Target, a bacterial nuclear transport factor 2 family protein: MTTTVSISERLEQLKDYINNGRILEAMEEFYADDVVMQENSESPTKGLAANVEREKQFLSIVKQWNWTKWHGTAVNDGVNLSFVEYSFEFVNTEGETVVYEQAAVQRWRDGKIVSERFYHG

Starting minibinder, 67 residues: SNDALRFFRLLKKVWAGSDDGDYDLDDIKREMARMSPKQREKFERQLRKLYEKANPKVRERVRRLLQ

Here is the predicted structure of the unmutated complex.
Amino acid sequence: MTTTVSISERLEQLKDYINNGRILEAMEEFYADDVVMQENSESPTKGLAANVEREKQFLSIVKQWNWTKWHGTAVNDGVNLSFVEYSFEFVNTEGETVVYEQAAVQRWRDGKIVSERFYHG
Amino acid sequence: SNDALRFFRLLKKVWAGSDDGDYDLDDIKREMARMSPKQREKFERQLRKLYEKANPKVRERVRRLLQ
């Protein structure tokens, strides 16, 4: 019998990394090297290295991270998908507060995310 | 404020493109043209912050927006 950590357990571990501000570490631990990430219907970004670079770009305009709030989670093991709705608040490099709300859908393979799509306005 | 969120959404488009799929910079330019001078100044400071730490592709996109 092969013992594996469930999608639900992996997702809760990922949330813990994010709650503790360990964003780039989370990408190394939970995302596949060939992960594809996409905002809405925009062109996707292929590969972990490219996506880490994009996350660093976002972080370059963040002065202070205030909080992340998790509103809901769903997992469909039958198709290896998870669904998360959440919000976060940060202070930008101009000293202004941004509150952002989005949903994200992750497809998992062997305990790692192989695709993630963010939905937001 | 509304401005901060709006500017964040625009900045995401600046760094979100790939080699084959750069977001339409013309849409971002149109949004910049509708900004007040004070709004434009704030947004451009954020673009310059992004530029300082950016990879070459994002730097080129920022240069095109600041022209």
């Amino acid at each position: 019998m092969t013992t594996t950590v469930s999608i639900s357990e992996r997702l809760e571990q990922l949330k813990d990394y994010i709650n503790n501000g360990r964003i780039l570490e989370a990408m190394e631990e939970f995302y596949a090297d060939d992960v594809v990430m996409q905002e809405n219907s925009e062109s996707p970004t292929k590969g972990l290295a490219a996506n880490v670079e994009r996350e660093k770009q976002f972080l370059s305009i963040v002065k202070q991270w205030n909080w992340t709030k998790w509103h809901g989670t769903a997992v469909n093991d039958g198709v290896n998908l998870s669904f998360v709705e959440y919000s976060f608040e940060f202070v930008n490099t101009e000293g202004e507060t941004v509150v952002y709300e989005q949903a994200a859908v992750q497809r998992w393979r062997d305990g790692k995310i192989v695709s993630e799509r963010f939905y937001h306005g | 404020s509304n401005d901060a969120l709006r500017f964040f959404r625009l900045l995401k488009k600046v760094w979100a493109g790939s080699d084959d799929g750069d977001y339409d910079l013309d849409d971002i330019k149109r949004e910049m043209a509708r900004m007040s001078p004070k709004q434009r100044e704030k947004f451009e400071r954020q673009l310059r912050k992004l530029y300082e730490k950016a990879n070459p592709k994002v730097r080129e996109r920022v240069r095109r927006l600041l022209q």

The target site comprised a hydrophobic patch (F58, I61, F90, V98, Y100) bordered by R54, Q57 and the acidic E39, E94 and E96. Binder helix 1 and the following loop covered the patch, while helix 3 reached its border. Below, residues are the binder's unless assigned to the target, and the template is the best design so far. All structures and binding effects were computed, not measured.

The first step combined G17L, R45K and V58L. R45, in helix 3, lay against target E94 in a salt bridge; G17 and V58 grazed target R54 and Q57, respectively. In the prediction, the change seemed to hurt badly. K45 kept the bridge without the packing, and loop residue L17 found no stable partner, perhaps because the loop needed glycine's flexibility.

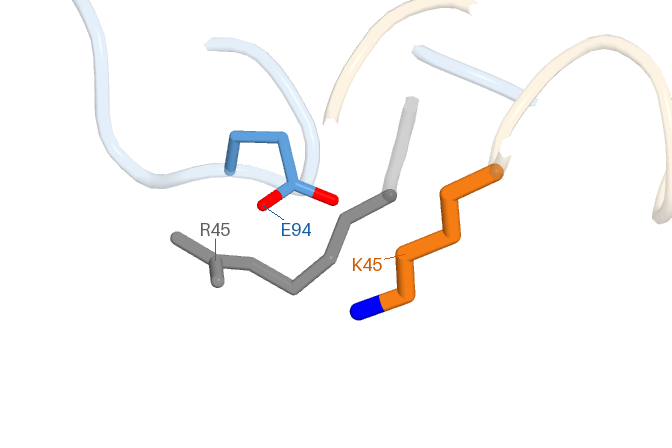
R45K beside target E94, with the old side chain gray, the new one orange and the target blue. Here and below, any dashes link polar atoms that lie close in one sampled model; the description keeps to bonds found in a majority of the models.

Next came W15I and K42R. Loop residue W15 touched target R54, Q57, F58 and I61, and K42 in helix 3 paired with target E96. By the model's reckoning, the variant bound more strongly, and it became the template. I15 packed against target R54, Q57 and F58, R42 added target E94, and F8 reached target F88. A smaller residue at 15 may have let helix 1 settle, although neither swap was isolated.

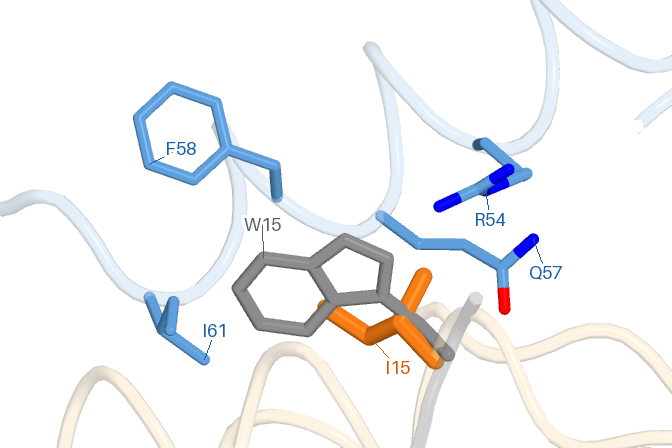
W15I with target R54, Q57, F58 and I61.

A4T and L5M altered helix 1 residues resting on target E96 and Y100, while V58Y altered helix 4 near target Q57. Swapping these in was predicted to leave a much weaker binder. T4 kept its contact and Y58 leaned on target Q57, but M5 only skimmed target V99 and Y100, suggesting that leucine fitted the ring better.

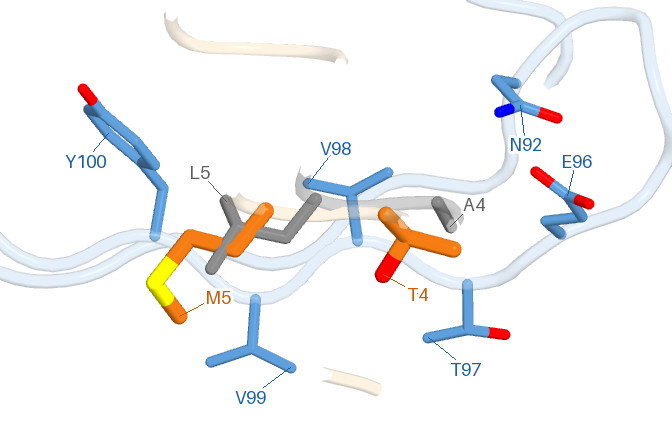
A4T and L5M beside target N92 and E96 through Y100.

A16S and Y23K changed two loop residues, the first brushing target R54 and the second lacking a steady partner. The change seemed to do nothing to predicted binding, and the template was kept. S16 hydrogen-bonded to target R54, a gain possibly offset by the cost of shedding water.

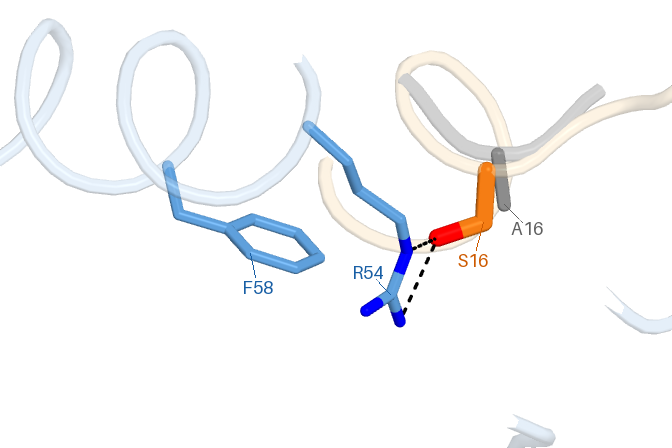
A16S with target R54 and F58.

The next step made K53L and V58T. K53, in helix 3, rested on target S60, and V58 hardly reached target Q57. The model rated this variant a stronger binder, and both swaps were carried forward. L53 preserved the packing without a charge, while T58 and A16 gained hydrogen bonds to target Q57. Threonine, shaped like valine but bearing a hydroxyl, plausibly suited that amide.

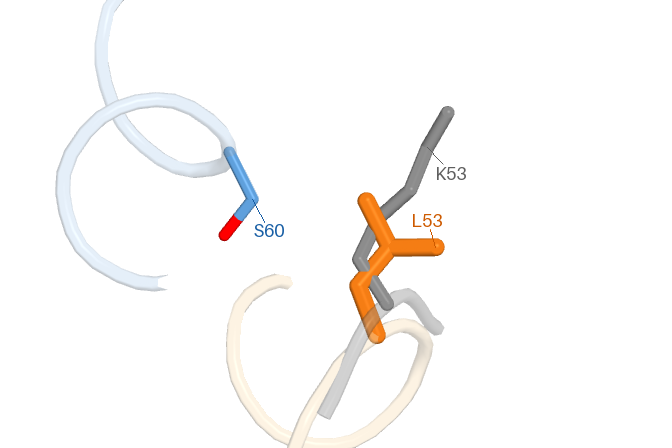
K53L beside target S60.

Q46L and N55D followed. Q46, in helix 3, touched target E94, and loop residue N55 hydrogen-bonded to target E53 and Q57. These swaps were expected to leave an equally good binder and were not retained. L46 added packing against target N92, but D55 lost the bond to target E53, now a like charge, so the effects may have cancelled.

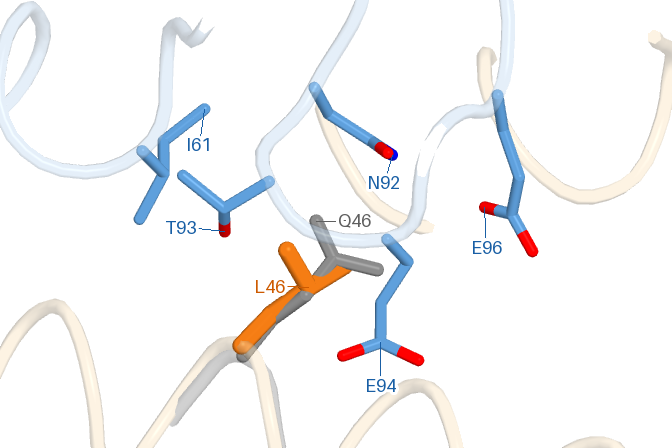
Q46L with target I61, N92, T93, E94 and E96.

F8Y and T58S changed the ring lying among target F88, F90, V98 and Y100 and the threonine bonded to target Q57. The pair appeared to hurt modelled binding severely. Y8 lost target F88, and neither S58 nor A16 bonded to target Q57. Either loss could have contributed.

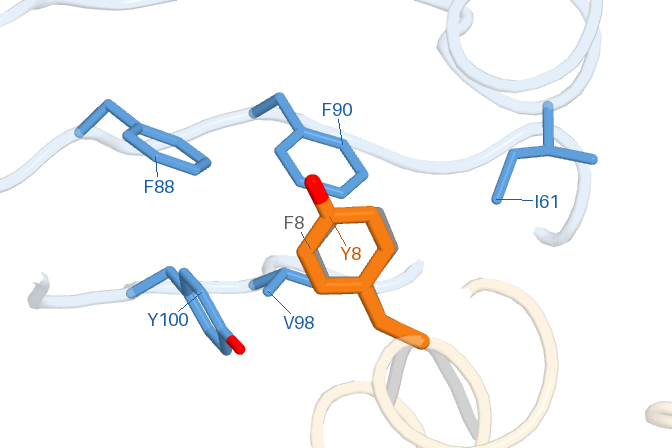
F8Y among target I61, F88, F90, V98 and Y100.

A4Y, L50M and L53V replaced residues touching target E96, Q57 and S60, respectively. By the model's estimate, the variant bound more weakly than the template. Y4 stayed on target E96, but M50 moved to target I61 and V53 to target Q57. F8 and K12 both lost contacts, suggesting that helix 1 had been unsettled.

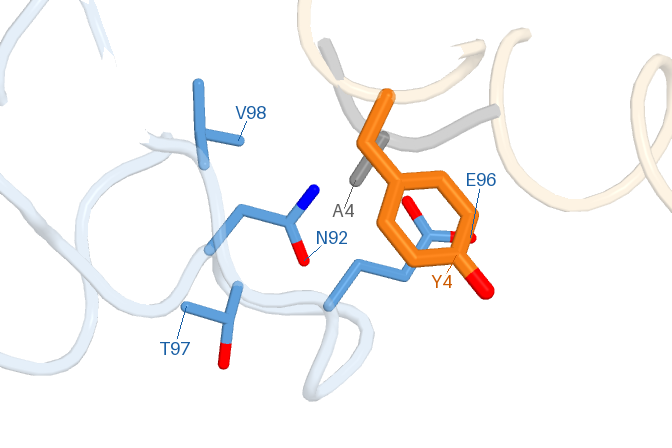
A4Y near target N92, E96, T97 and V98.

K12I was paired with I15L. K12, in helix 1, formed a salt bridge with target E39 and hydrogen bonds with target Y100 and H120; I15 lay on target R54, Q57 and F58. Introducing both was computed to leave a far weaker binder. I12 still touched those partners but could not supply lysine's polar bonds, a likely cost, and L15 lost target R54.

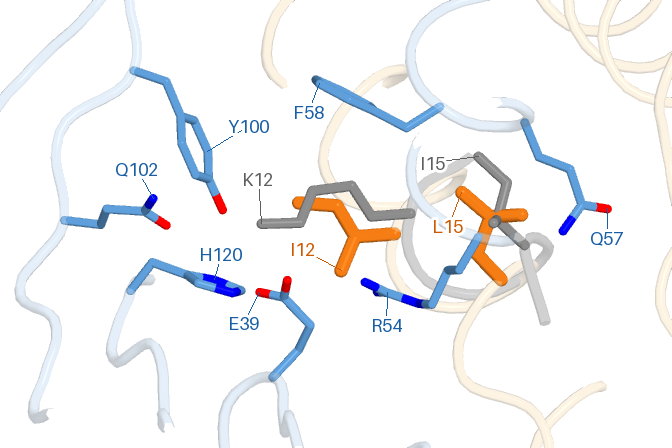
K12I and I15L with target E39, R54, Q57, F58, Y100 and H120.

G17L and A54T changed loop residues in light contact with the target, G17 around target R54 and A54 at target Q57. The change seemed to hurt predicted binding greatly. Neither new side chain engaged firmly, and A16 and N55 lost backbone hydrogen bonds with target Q57, as though added bulk had displaced the loops.

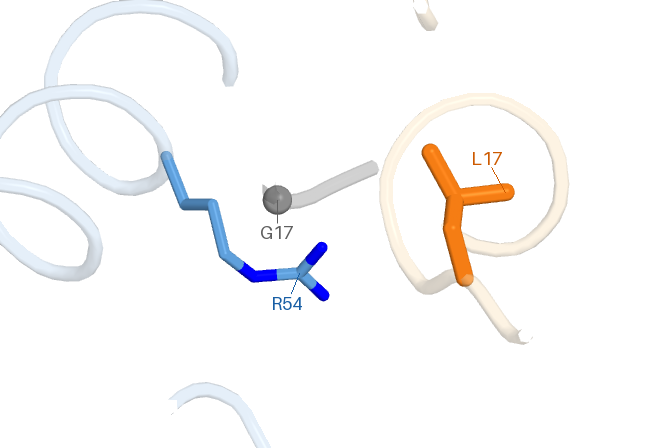
G17L near target R54, with the old binder laid onto the new pose.

R6M, D27Y and Q46L came next. R6 in helix 1 and D27 in helix 2 had no lasting target contact, while Q46 touched target E94. The model judged the variant a stronger binder, making it the template. L46 again reached target N92, this time with N55 intact, and S1 gained a backbone hydrogen bond with target T97. M6 and Y27 remained off the interface, so contacts did not explain any part they played.

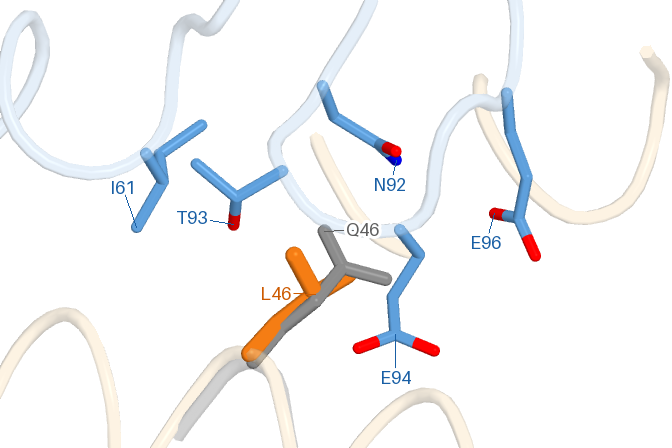
Q46L beside target I61, N92, T93, E94 and E96.

A16L and R42K altered an alanine linked to target Q57 by a backbone hydrogen bond and an arginine paired with target E96. Swapping them in was predicted to weaken binding. K42 kept the salt bridge and L16 met target E39 and R54, but K12, K13 and S18 lost polar contacts, perhaps because leucine pushed the loop aside.

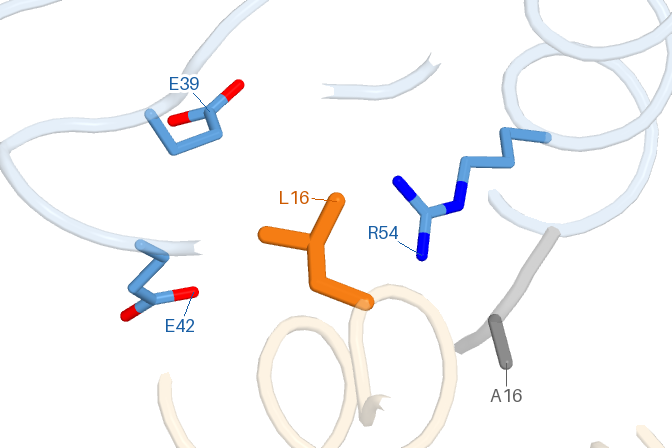
A16L near target E39, E42 and R54, with the old binder laid onto the new pose.

A4D, I15L and L46K were then combined. A4 touched target E96; I15, target R54, Q57 and F58; and L46, target N92 and E94. The change appeared very damaging in the model. L15 kept its contacts and K46 formed salt bridges with target E94 and E96, but D4 put a negative charge beside the latter. Repulsion may explain why S1 also lost target T97.

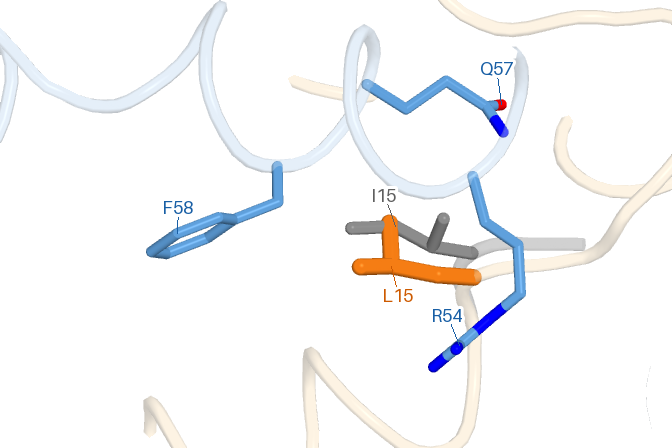
I15L with target R54, Q57 and F58.

F8Y and R42K revisited the ring in the hydrophobic patch and the salt bridge to target E96. By the model's reckoning, this variant bound about as well as the template, which was retained. K42 held the bridge and Y8 kept all of phenylalanine's partners. This pointed to T58S in the earlier F8Y step, although the templates differed.

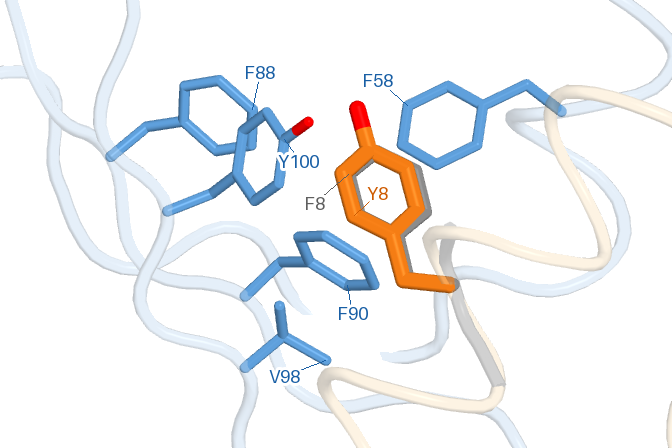
F8Y among target F58, F88, F90, V98 and Y100.

Another step made S1K, F7W and D20H. S1 bonded to the backbone of target T97, F7 grazed target E96, and loop residue D20 hydrogen-bonded to target T45. The swaps were expected to leave a much weaker binder. W7 gained nothing, K1 and H20 lost those bonds, and S18 released target E53, suggesting that these peripheral attachments mattered.

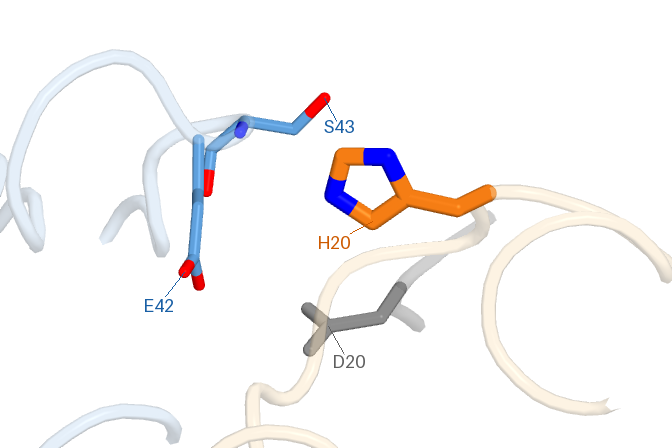
D20H near target E42 and S43, with the old binder laid onto the new pose.

A16G and R42K changed the residues bonded to target Q57 and E96, respectively. The pair seemed to hurt computed binding. K42 kept its bridge, but G16 only brushed target R54, and K12, I15 and S18 lost backbone hydrogen bonds. Since R42K had been tolerated alongside F8Y, a loop loosened by glycine was the likelier cause.

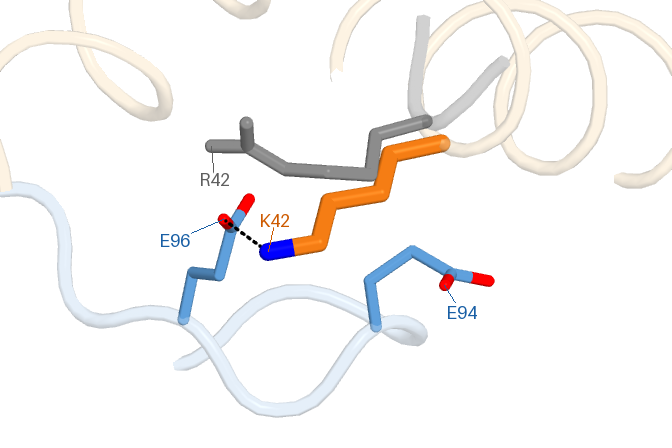
R42K beside target E94 and E96.

F8H, A54I and N55S replaced the ring in the hydrophobic patch, an alanine near target Q57, and the asparagine bonded to target E53 and Q57. The model rated the variant far weaker than the template. I54 packed against target Q57, but H8 lost target F88 and S55 lost both hydrogen bonds. The smaller, polar ring and the shortened residue 55 were both plausible causes.

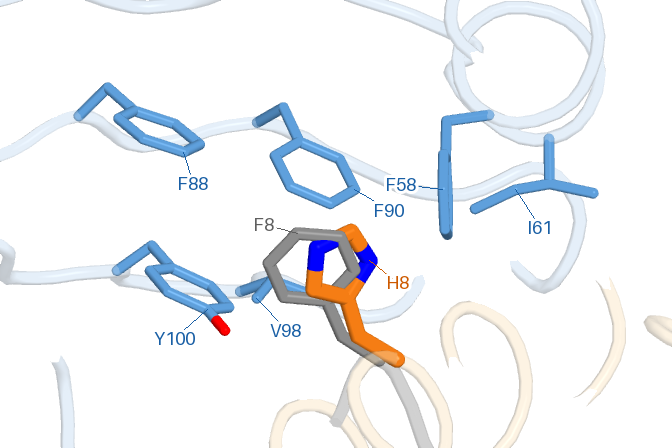
F8H among target F58, I61, F88, F90, V98 and Y100.

The best design carried R6M, W15I, D27Y, K42R, Q46L, K53L and V58T, and was predicted to bind far better than the start, with a confidently modelled interface: SNDALMFFRLLKKVIAGSDDGDYDLDYIKREMARMSPKQRERFERLLRKLYELANPKTRERVRRLLQ

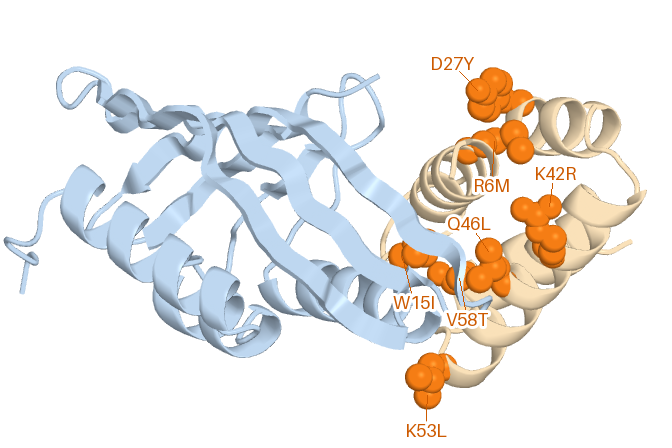
The final complex, with the target pale blue, the binder pale orange and side chains differing from the start as orange spheres.

Overall, the predictions favored a hydrophobic center: phenylalanine at 8 in the target's aromatic patch (tyrosine was tolerated in one setting), leucine at 5 on target Y100, and isoleucine at 15 on target F58. Around it they favored positive side chains facing acids, with K12 at target E39, R45 at target E94, and arginine or lysine at 42 against target E96. Leucines at 46 and 53 supplied packing at the edge, while N55 and T58 hydrogen-bonded to target Q57 and D20 to target T45. Because swaps were always combined, individual preferences remained inferences. On that footing, the predictions argued against an acid at 4, histidine at 8, a nonpolar residue at 12, leucine or glycine at 16, leucine at 17, and swaps that broke the hydrogen bonds around target Q57.